# Shaping an antibody Fv against a plant phospholipase domain

A protein surface that mixes hydrocarbon with charged and polar groups poses a chemical problem: a binder must cover the oily parts while making up for the hydrogen bonds to water that it displaces. Here that surface belongs to the PI-PLC X-box domain of phosphoinositide phospholipase C 4 from Arabidopsis thaliana.

Target sequence: QNMDAPLSHYFIFTGHNSYLTGNQLSSNCSELPIADALRRGVRVVELDLWPRGTDDVCVKHGRTLTKEVKLGKCLESIKANAFAISKYPVIITLEDHLTPKLQFKVAKMITQTFGDMLYYHDSQGCQEFPSPEELKEKILISTK

Starting Fv: VH: EVTLKESGPALVKPTQTLTLTCTFSGFSISYIFGYDGWIRQPPGKALEWLANISDSDGKSYNPSLKNRLTISKDTSKNQVVLTMTNMDPVDTATYYCARYQVLFGFVWGQGTMVTVSS VL: DIQMTQSPSSLSASVGDRVTITCLASEDIDKLLAWYQQKPGKAPKLLIYAGYKLASGVPSRFSGSGSGTDYTLTISSLQPEDFATYYCQQLGDDHWTFGGGTKVEIK

Predicted starting complex, target first:
């Protein structure tokens, strides 16, 4: 019994690259396609995280496919649009290709960008499914 | 619930190499930005971080000890191993393993006491 | 490395007192900070994560606050079982630096 699985299971059903409306808009796009998706009621955003040099992080789709977007721009676009038309939670699904240094940088960026909008999992209580009120207007971070 | 258990020798002679194994049981340790690490505490002293290893095999070491430490992970066995060379009596401490999930929290093992003496 | 300065190193207080423990980070850690309680012979027990969020099963008399470099653990009404050593730990980079600890003694 994996009590974390029920919430993760729902994220899988809401989709992955295809959820971001035509896949080409999710990872290889400017922040505008993310904004449009969120304003149309999309609640799951997938970010493929890749190193950009030794000190920076970008979002792209696949290793060779398309243009990079800086993670900061993606996060700010999500912040600005997440709850423009809906109070349902937004789930950011991360596909991680980063070094430990960059992972901590991403954690700092996420915390700094979203602040109190973040829903934090409790390591001792993650066996319980969050209530709808706990998730209202919250950003959740998940893995693929 | 994840449970961690440290195993290894309780007594090590000076100059020998210490090898400690942390075994995980319970739920998977595959959450994003997961790190497994080692912390020690000499008797009566503060906690000191030693090393960690990420789910993607990225490794970080305490700079003052990095020449003596090696950390590795075998996900098929749910184990994390710390090796510390050239042990000295000042390295006598309780050694803990712990798992960190970013935005989720820490789980600690119960610790294992390692004494370094002749 | 990010250094953590924890104060006080020890304190004595009576049951019912409000106790405050402070940690200062040498640089901004964006609330990536945890607080632990440790009793003799036991592993540290997580009290607060993300700077302010109470861990499950931890009494509500414990609270965490702060941002940037300044963080505080507060015990609003000290109980006999709160006699322990408390540590902060920064998680703002890939080196998990601990504060020096605060021993809380019940008078």

Nothing here is assayed; all structures and binding effects are a model's predictions. HC and LC mark the antibody's heavy and light chains, and residues without either prefix belong to the target. Numbering is sequential along each chain. Each variant is made from, and compared with, the best design so far, called the template. The first template is the starting Fv, which the model cannot place reliably on the target.

## CDR-H1 and the CDR3 loops

What do the polar replacements HC I32T + HC F104E + LC G92D do? Computed binding stays just as poor. The variant adds a hydroxyl to CDR-H1 and a carboxylate each to CDR-H3 and CDR-L3, but its placement remains too uncertain for contacts to be interpreted. None is kept.

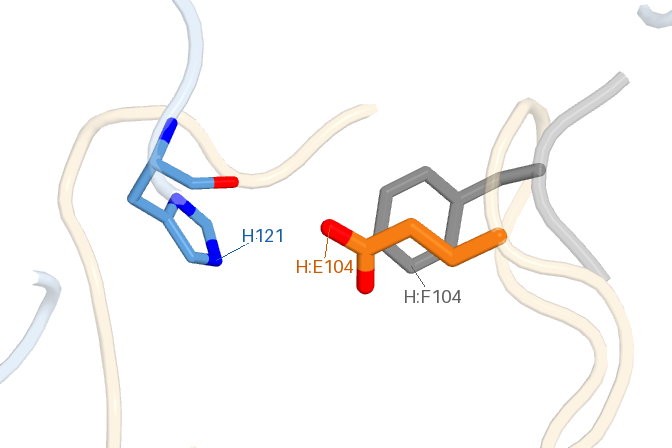
HC F104E near target His121, with the old binder laid onto the new pose, the old side chain gray, the new one orange and the target residue blue. Each close-up shows one of several predicted models, with close polar atoms joined by dashes; the description keeps to bonds found in a majority of the models.

How does HC I32L fare alone? Predicted affinity is equally low. Moving a branch within this aliphatic side chain leaves the binding mode unresolved, and the starting Fv remains the template.

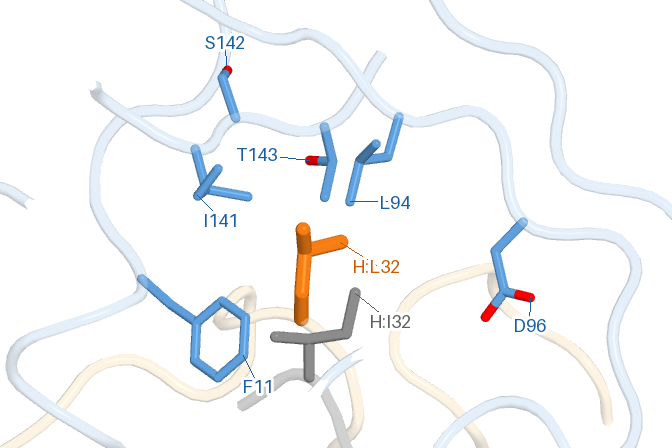
HC I32L with target Phe11, Leu94, Asp96 and Ile141 to Thr143.

What follows from LC D94W, which trades an acid for a large aromatic ring? Computed binding is again unchanged. The added CDR-L3 surface yields no dependable pose, so the replacement is dropped.

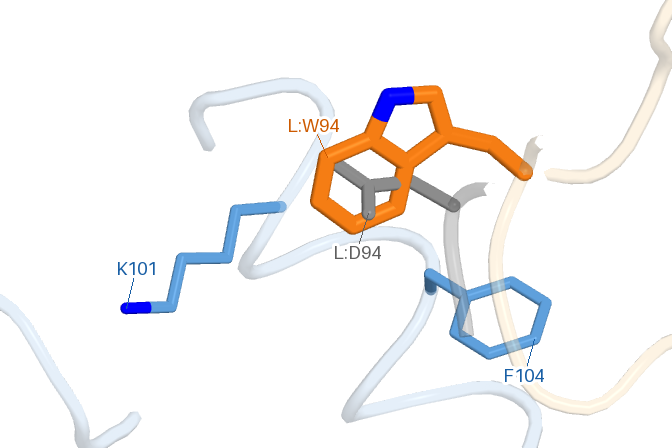
LC D94W with target Lys101 and Phe104.

What is the effect of LC G92A, in the same loop? It is computed to be favorable and enters the template. The Fv now has a defined pose, in which LC Ala92 just grazes Phe104. So light a contact hardly explains the gain; alanine may instead help by restricting a backbone that glycine leaves flexible.

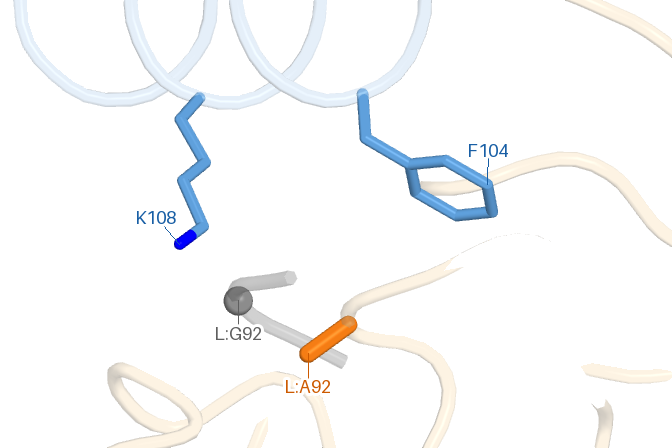
LC G92A with target Phe104 and Lys108.

## CDR-H1 and its surroundings

What happens with HC G34V in CDR-H1? Predicted affinity increases, and the valine is carried forward. Neither residue makes a persistent target contact. Elsewhere, HC Ile29 comes to rest against Leu7 and Tyr10, while HC Val102 leaves Ala107. The benefit is probably indirect, with the branched side chain altering the loop's shape.

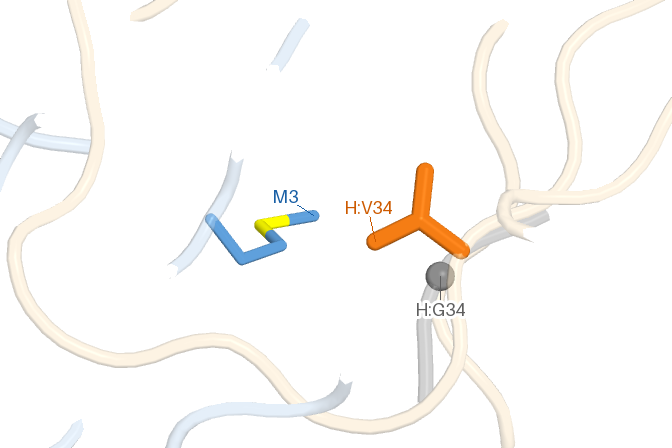
HC G34V with target Met3.

How does the template respond to HC S30N + HC I32M + HC Q101L + LC D94E? Computed binding goes up, and all four are retained. HC Met32 keeps isoleucine's contacts with Ala107 and Ile141 and also reaches Leu94 and Ile110, as suits a longer, flexible, nonpolar chain. HC Asn30 preserves serine's hydrogen bonds to the backbone of Tyr119 and Ile141.

HC Leu101, like the glutamine before it, only brushes Ser123. LC Glu94 skims Pro100 and Phe104, whereas aspartate lies against Pro100. Elsewhere, LC Leu32 meets Lys108 and LC Ser56 meets Asp122. Methionine is a plausible contributor, but its effect is not isolated.

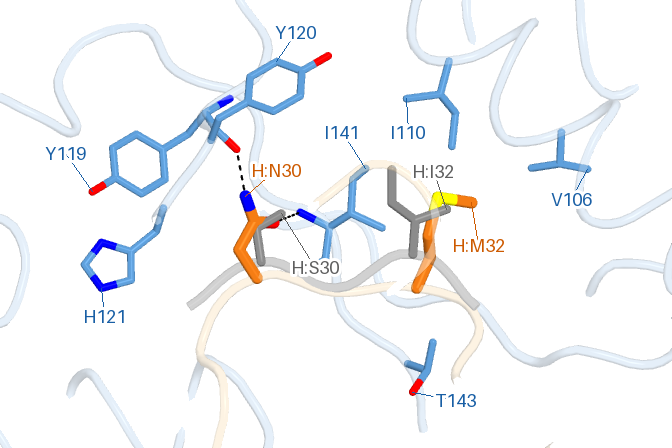
HC S30N + HC I32M with target Val106, Ile110, Tyr119 to His121, Ile141 and Thr143.

What comes of HC S28L + HC S56R + LC K53N? The combination is computed to be unfavorable, and the template stands. In CDR-H2, where serine has no lasting contact, HC Arg56 lies against Asp96 and hydrogen-bonds to its backbone. HC Leu28 stays off the target, and LC Asn53 keeps lysine's contact with Tyr120. HC Tyr31 gains a bond to His121, but HC Asn30 loses its bond to Tyr119 and HC Met32 leaves Leu94. These mixed changes single out no cause.

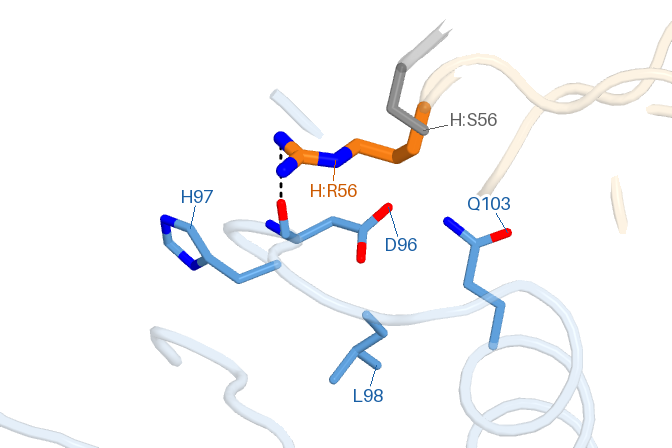
HC S56R with target Asp96, His97, Leu98 and Gln103.

What about HC G26Q + HC F27I + HC S28N, at the start of CDR-H1? Predicted affinity is about the same, so none is adopted. The old residues have no sustained target contact, and of the new ones only HC Asn28 grazes Ile12 and Phe13. Gains elsewhere, such as HC Ile29 against Phe13, may offset losses such as HC Met32 leaving Ile110.

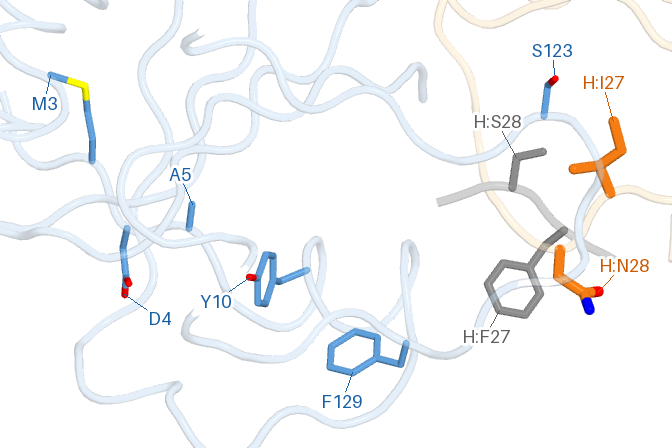
HC F27I + HC S28N with target Met3 to Ala5, Tyr10, Ser123 and Phe129.

Where does HC Y31K + HC F33W + LC K53N lead? Predicted affinity increases, making this variant the template. HC Phe33 contacts Asp96, Gln103 and Val106; tryptophan keeps these, adds Leu49, Leu94, Leu98 and Thr143, and hydrogen-bonds to Asp96. An indole seems well matched to this pocket, offering a broad face to the leucines and an NH to the acid.

HC Lys31 gives up tyrosine's side-chain contacts with Thr143 and its backbone pairing with Ile141. Its own backbone bonds to Ser142 and the backbone of Thr143, suggesting that the loop has slid along this strand. HC Leu103 gains Ile141, and LC Asn53 remains against Tyr120. Tryptophan offers an attractive explanation, though the credit belongs to the set.

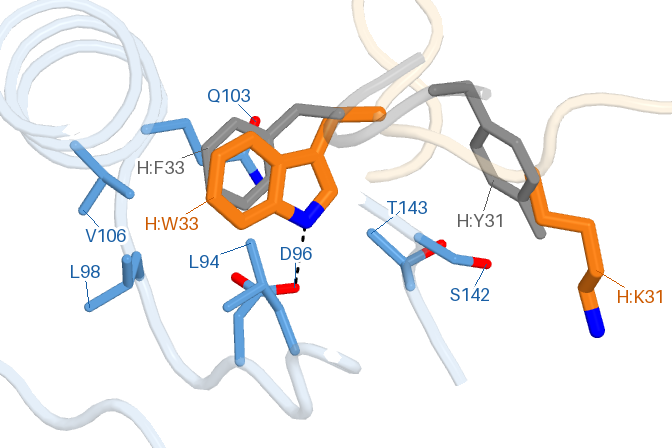
HC Y31K + HC F33W with target Leu94, Asp96, Leu98, Gln103, Val106, Ser142 and Thr143.

## The Asp96 pocket, the adjacent helix and the Gln124 loop

What results from HC W33H + HC V102F + LC E94Y? Computed binding goes down sharply, and the variant is discarded. No reliable pose remains, so only the old contacts offer clues. Histidine is smaller and more polar than tryptophan and may fill the pocket poorly. HC Val102 and LC Glu94 both lie against Phe104, where two new rings could cause crowding.

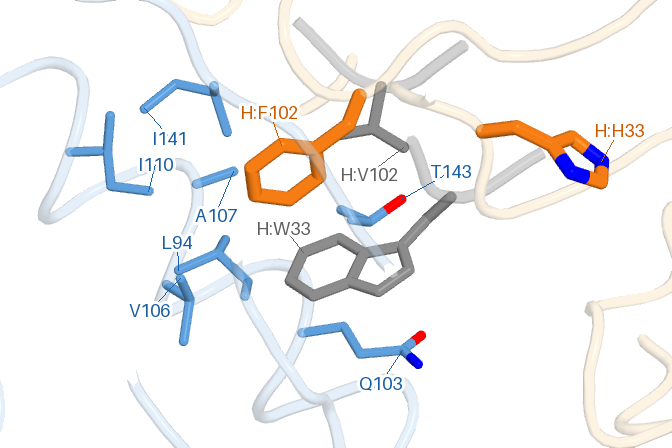
HC W33H + HC V102F with target Leu94, Gln103, Val106, Ala107, Ile110, Ile141 and Thr143.

How does HC F106S + LC D28Y compare with the template? The pair is computed to be favorable and is carried forward. HC residue 106 bonds to Gln124 through its backbone both before and after, so that bond needs no phenyl ring. In CDR-L1, LC Tyr28 only brushes Lys108, losing the backbone hydrogen bond that aspartate makes. LC Glu94 gains Lys101, while HC Trp33 loses Leu98. The contacts do not clearly account for the improvement.

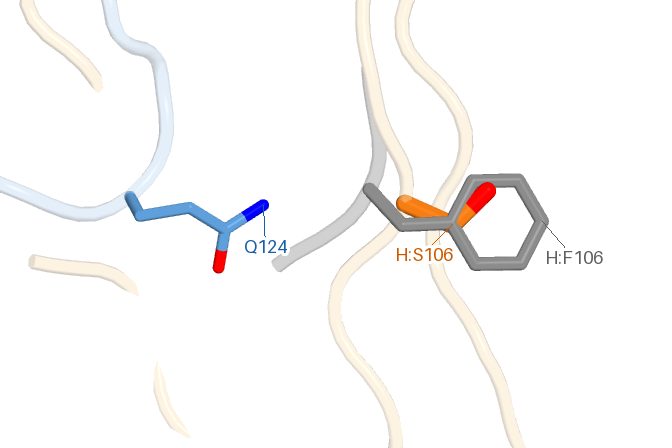
HC F106S with target Gln124.

What does HC S56R do by itself? Computed binding holds about level, and serine stays. Arginine reaches Asp96 and forms a salt bridge, while HC Lys31 gains a hydrogen bond to His9 and loses its backbone bond to Ser142. The ion pair may only just repay the cost of desolvating and immobilizing the arginine. Neither variant with this replacement improves on its template.

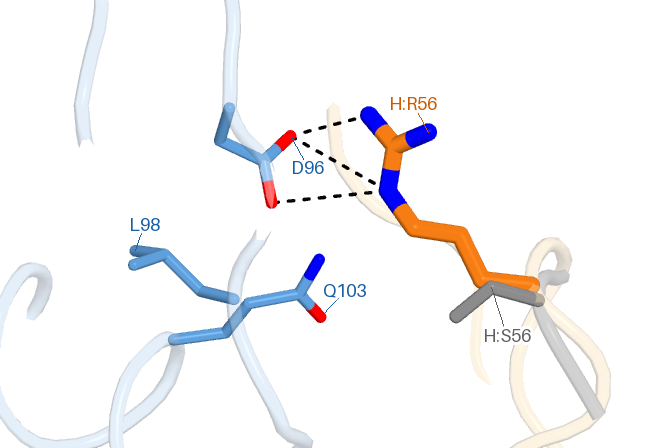
HC S56R with target Asp96, Leu98 and Gln103.

What is the net effect of HC W33F + HC F104G + HC G105D + LC D30A? Predicted affinity scarcely changes, and the template is kept. The pose shifts, and HC Phe33 lacks tryptophan's hydrogen bond to Asp96 and its contacts with Leu49, Leu94 and Val106. HC Gly104 gives up the packing against Tyr120.

In return, HC Asp105 hydrogen-bonds to Ser123, which glycine only grazes, and pairs backbones with His121, although it sits near the like charge of Asp122. LC Ala30 trades a backbone bond to Thr111 for packing against Lys108 and Thr111. These new contacts may compensate for a less completely filled pocket.

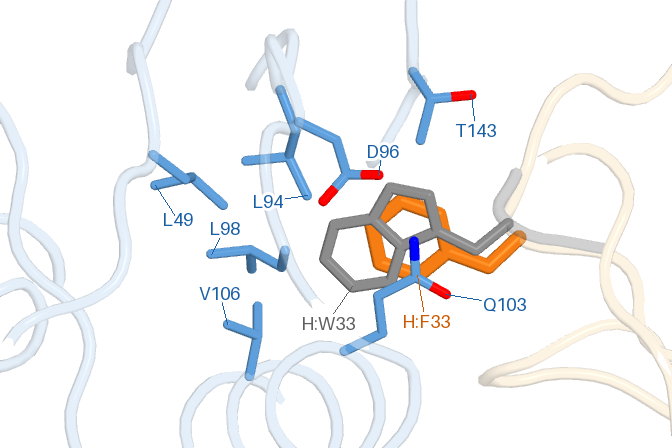
HC W33F with target Leu49, Leu94, Asp96, Leu98, Gln103, Val106 and Thr143.

How does HC S106L + LC A92D + LC D93E + LC E94Y turn out? Predicted affinity decreases steeply, and none is kept. LC Asp92 adds a salt bridge with Lys108, LC Glu93 still only skims Phe104, and LC Tyr94 holds Pro100 and Phe104 but loses Lys101. HC Leu106 loses the bond to Gln124. The pose shifts, separating HC Asn30 from His121 and HC Val102 from Phe104 and breaking the bond from HC Lys31 to Ser142. This wider disruption apparently outweighs the new ion pair.

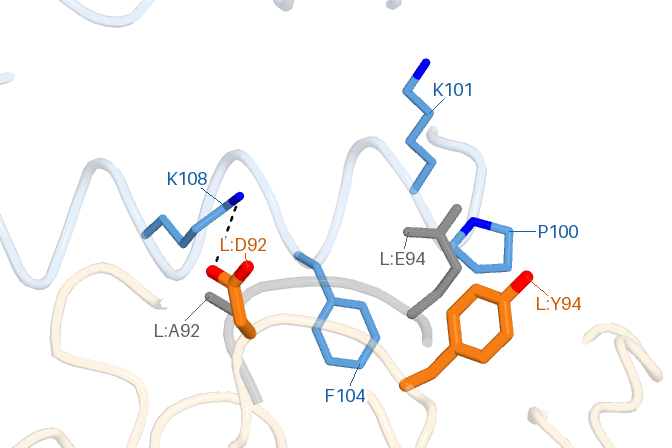
LC A92D + LC E94Y with target Pro100, Lys101, Phe104 and Lys108.

What happens with HC W33F + HC S106A? The pair is computed to be strongly unfavorable, leaving the template in place. Phenylalanine loses Leu49, Leu94, Thr143 and the hydrogen bond to Asp96, while HC Ala106 merely brushes Gln124. In the shifted pose, HC Tyr35 also leaves Pro100. Since HC W33F is tolerated in different company, it cannot simply take the blame. Weakening the pocket and the Gln124 contact together may be what matters.

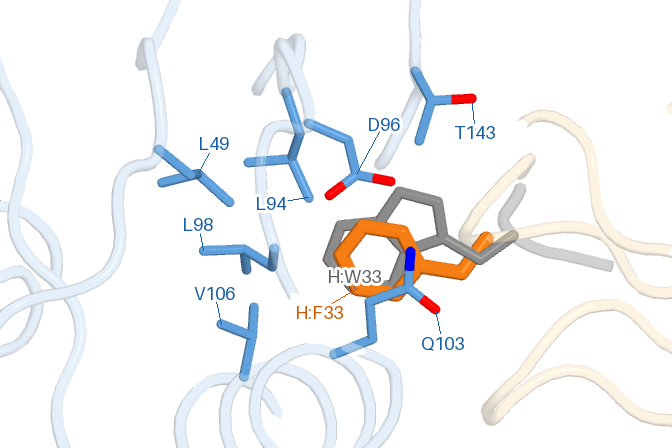
HC W33F among target Leu49, Leu94, Asp96, Leu98, Gln103, Val106 and Thr143.

## The interface as a whole

The best design carries HC S30N + Y31K + I32M + F33W + G34V + Q101L + F106S and LC D28Y + K53N + G92A + D94E. Its computed binding is far better than that of the starting Fv, and its interface is predicted with confidence.

Its sequence: VH: EVTLKESGPALVKPTQTLTLTCTFSGFSINKMWVYDGWIRQPPGKALEWLANISDSDGKSYNPSLKNRLTISKDTSKNQVVLTMTNMDPVDTATYYCARYLVLFGSVWGQGTMVTVSS VL: DIQMTQSPSSLSASVGDRVTITCLASEYIDKLLAWYQQKPGKAPKLLIYAGYNLASGVPSRFSGSGSGTDYTLTISSLQPEDFATYYCQQLADEHWTFGGGTKVEIK

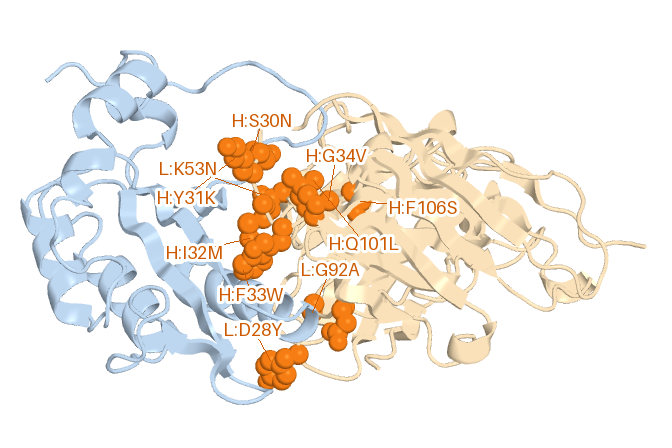
The whole final complex, with the target pale blue, the binder pale orange and side chains that differ from the start as orange spheres.

The predictions favor a CDR-H1 that hydrogen-bonds to Ser142 and Thr143 through the backbone of HC residue 31 and places a large aromatic donor, HC Trp33, among Leu49, Leu94, Val106 and Asp96. Nonpolar HC Met32 and HC Leu103 cover Ile141, while HC Tyr35, HC Tyr100, HC Val102 and LC Glu94 surround Phe104. LC Leu32 and a small LC Ala92 lie against Lys108. On the target's loop, aromatic HC Phe104 and LC Tyr49 meet Tyr120, polar HC Asn30 bonds to His121, and the backbone of HC Ser106 bonds to Gln124.

The only individually isolated gains come from replacing glycine, with alanine at LC 92 and valine at HC 34, probably through loop shape. The predictions give no reason to pursue salt bridges to Asp96 or Lys108 for their own sake. They disfavor combinations that shrink HC Trp33 without compensation, put tyrosine at LC 94, or put leucine or alanine at HC 106, although none of these replacements is tested alone.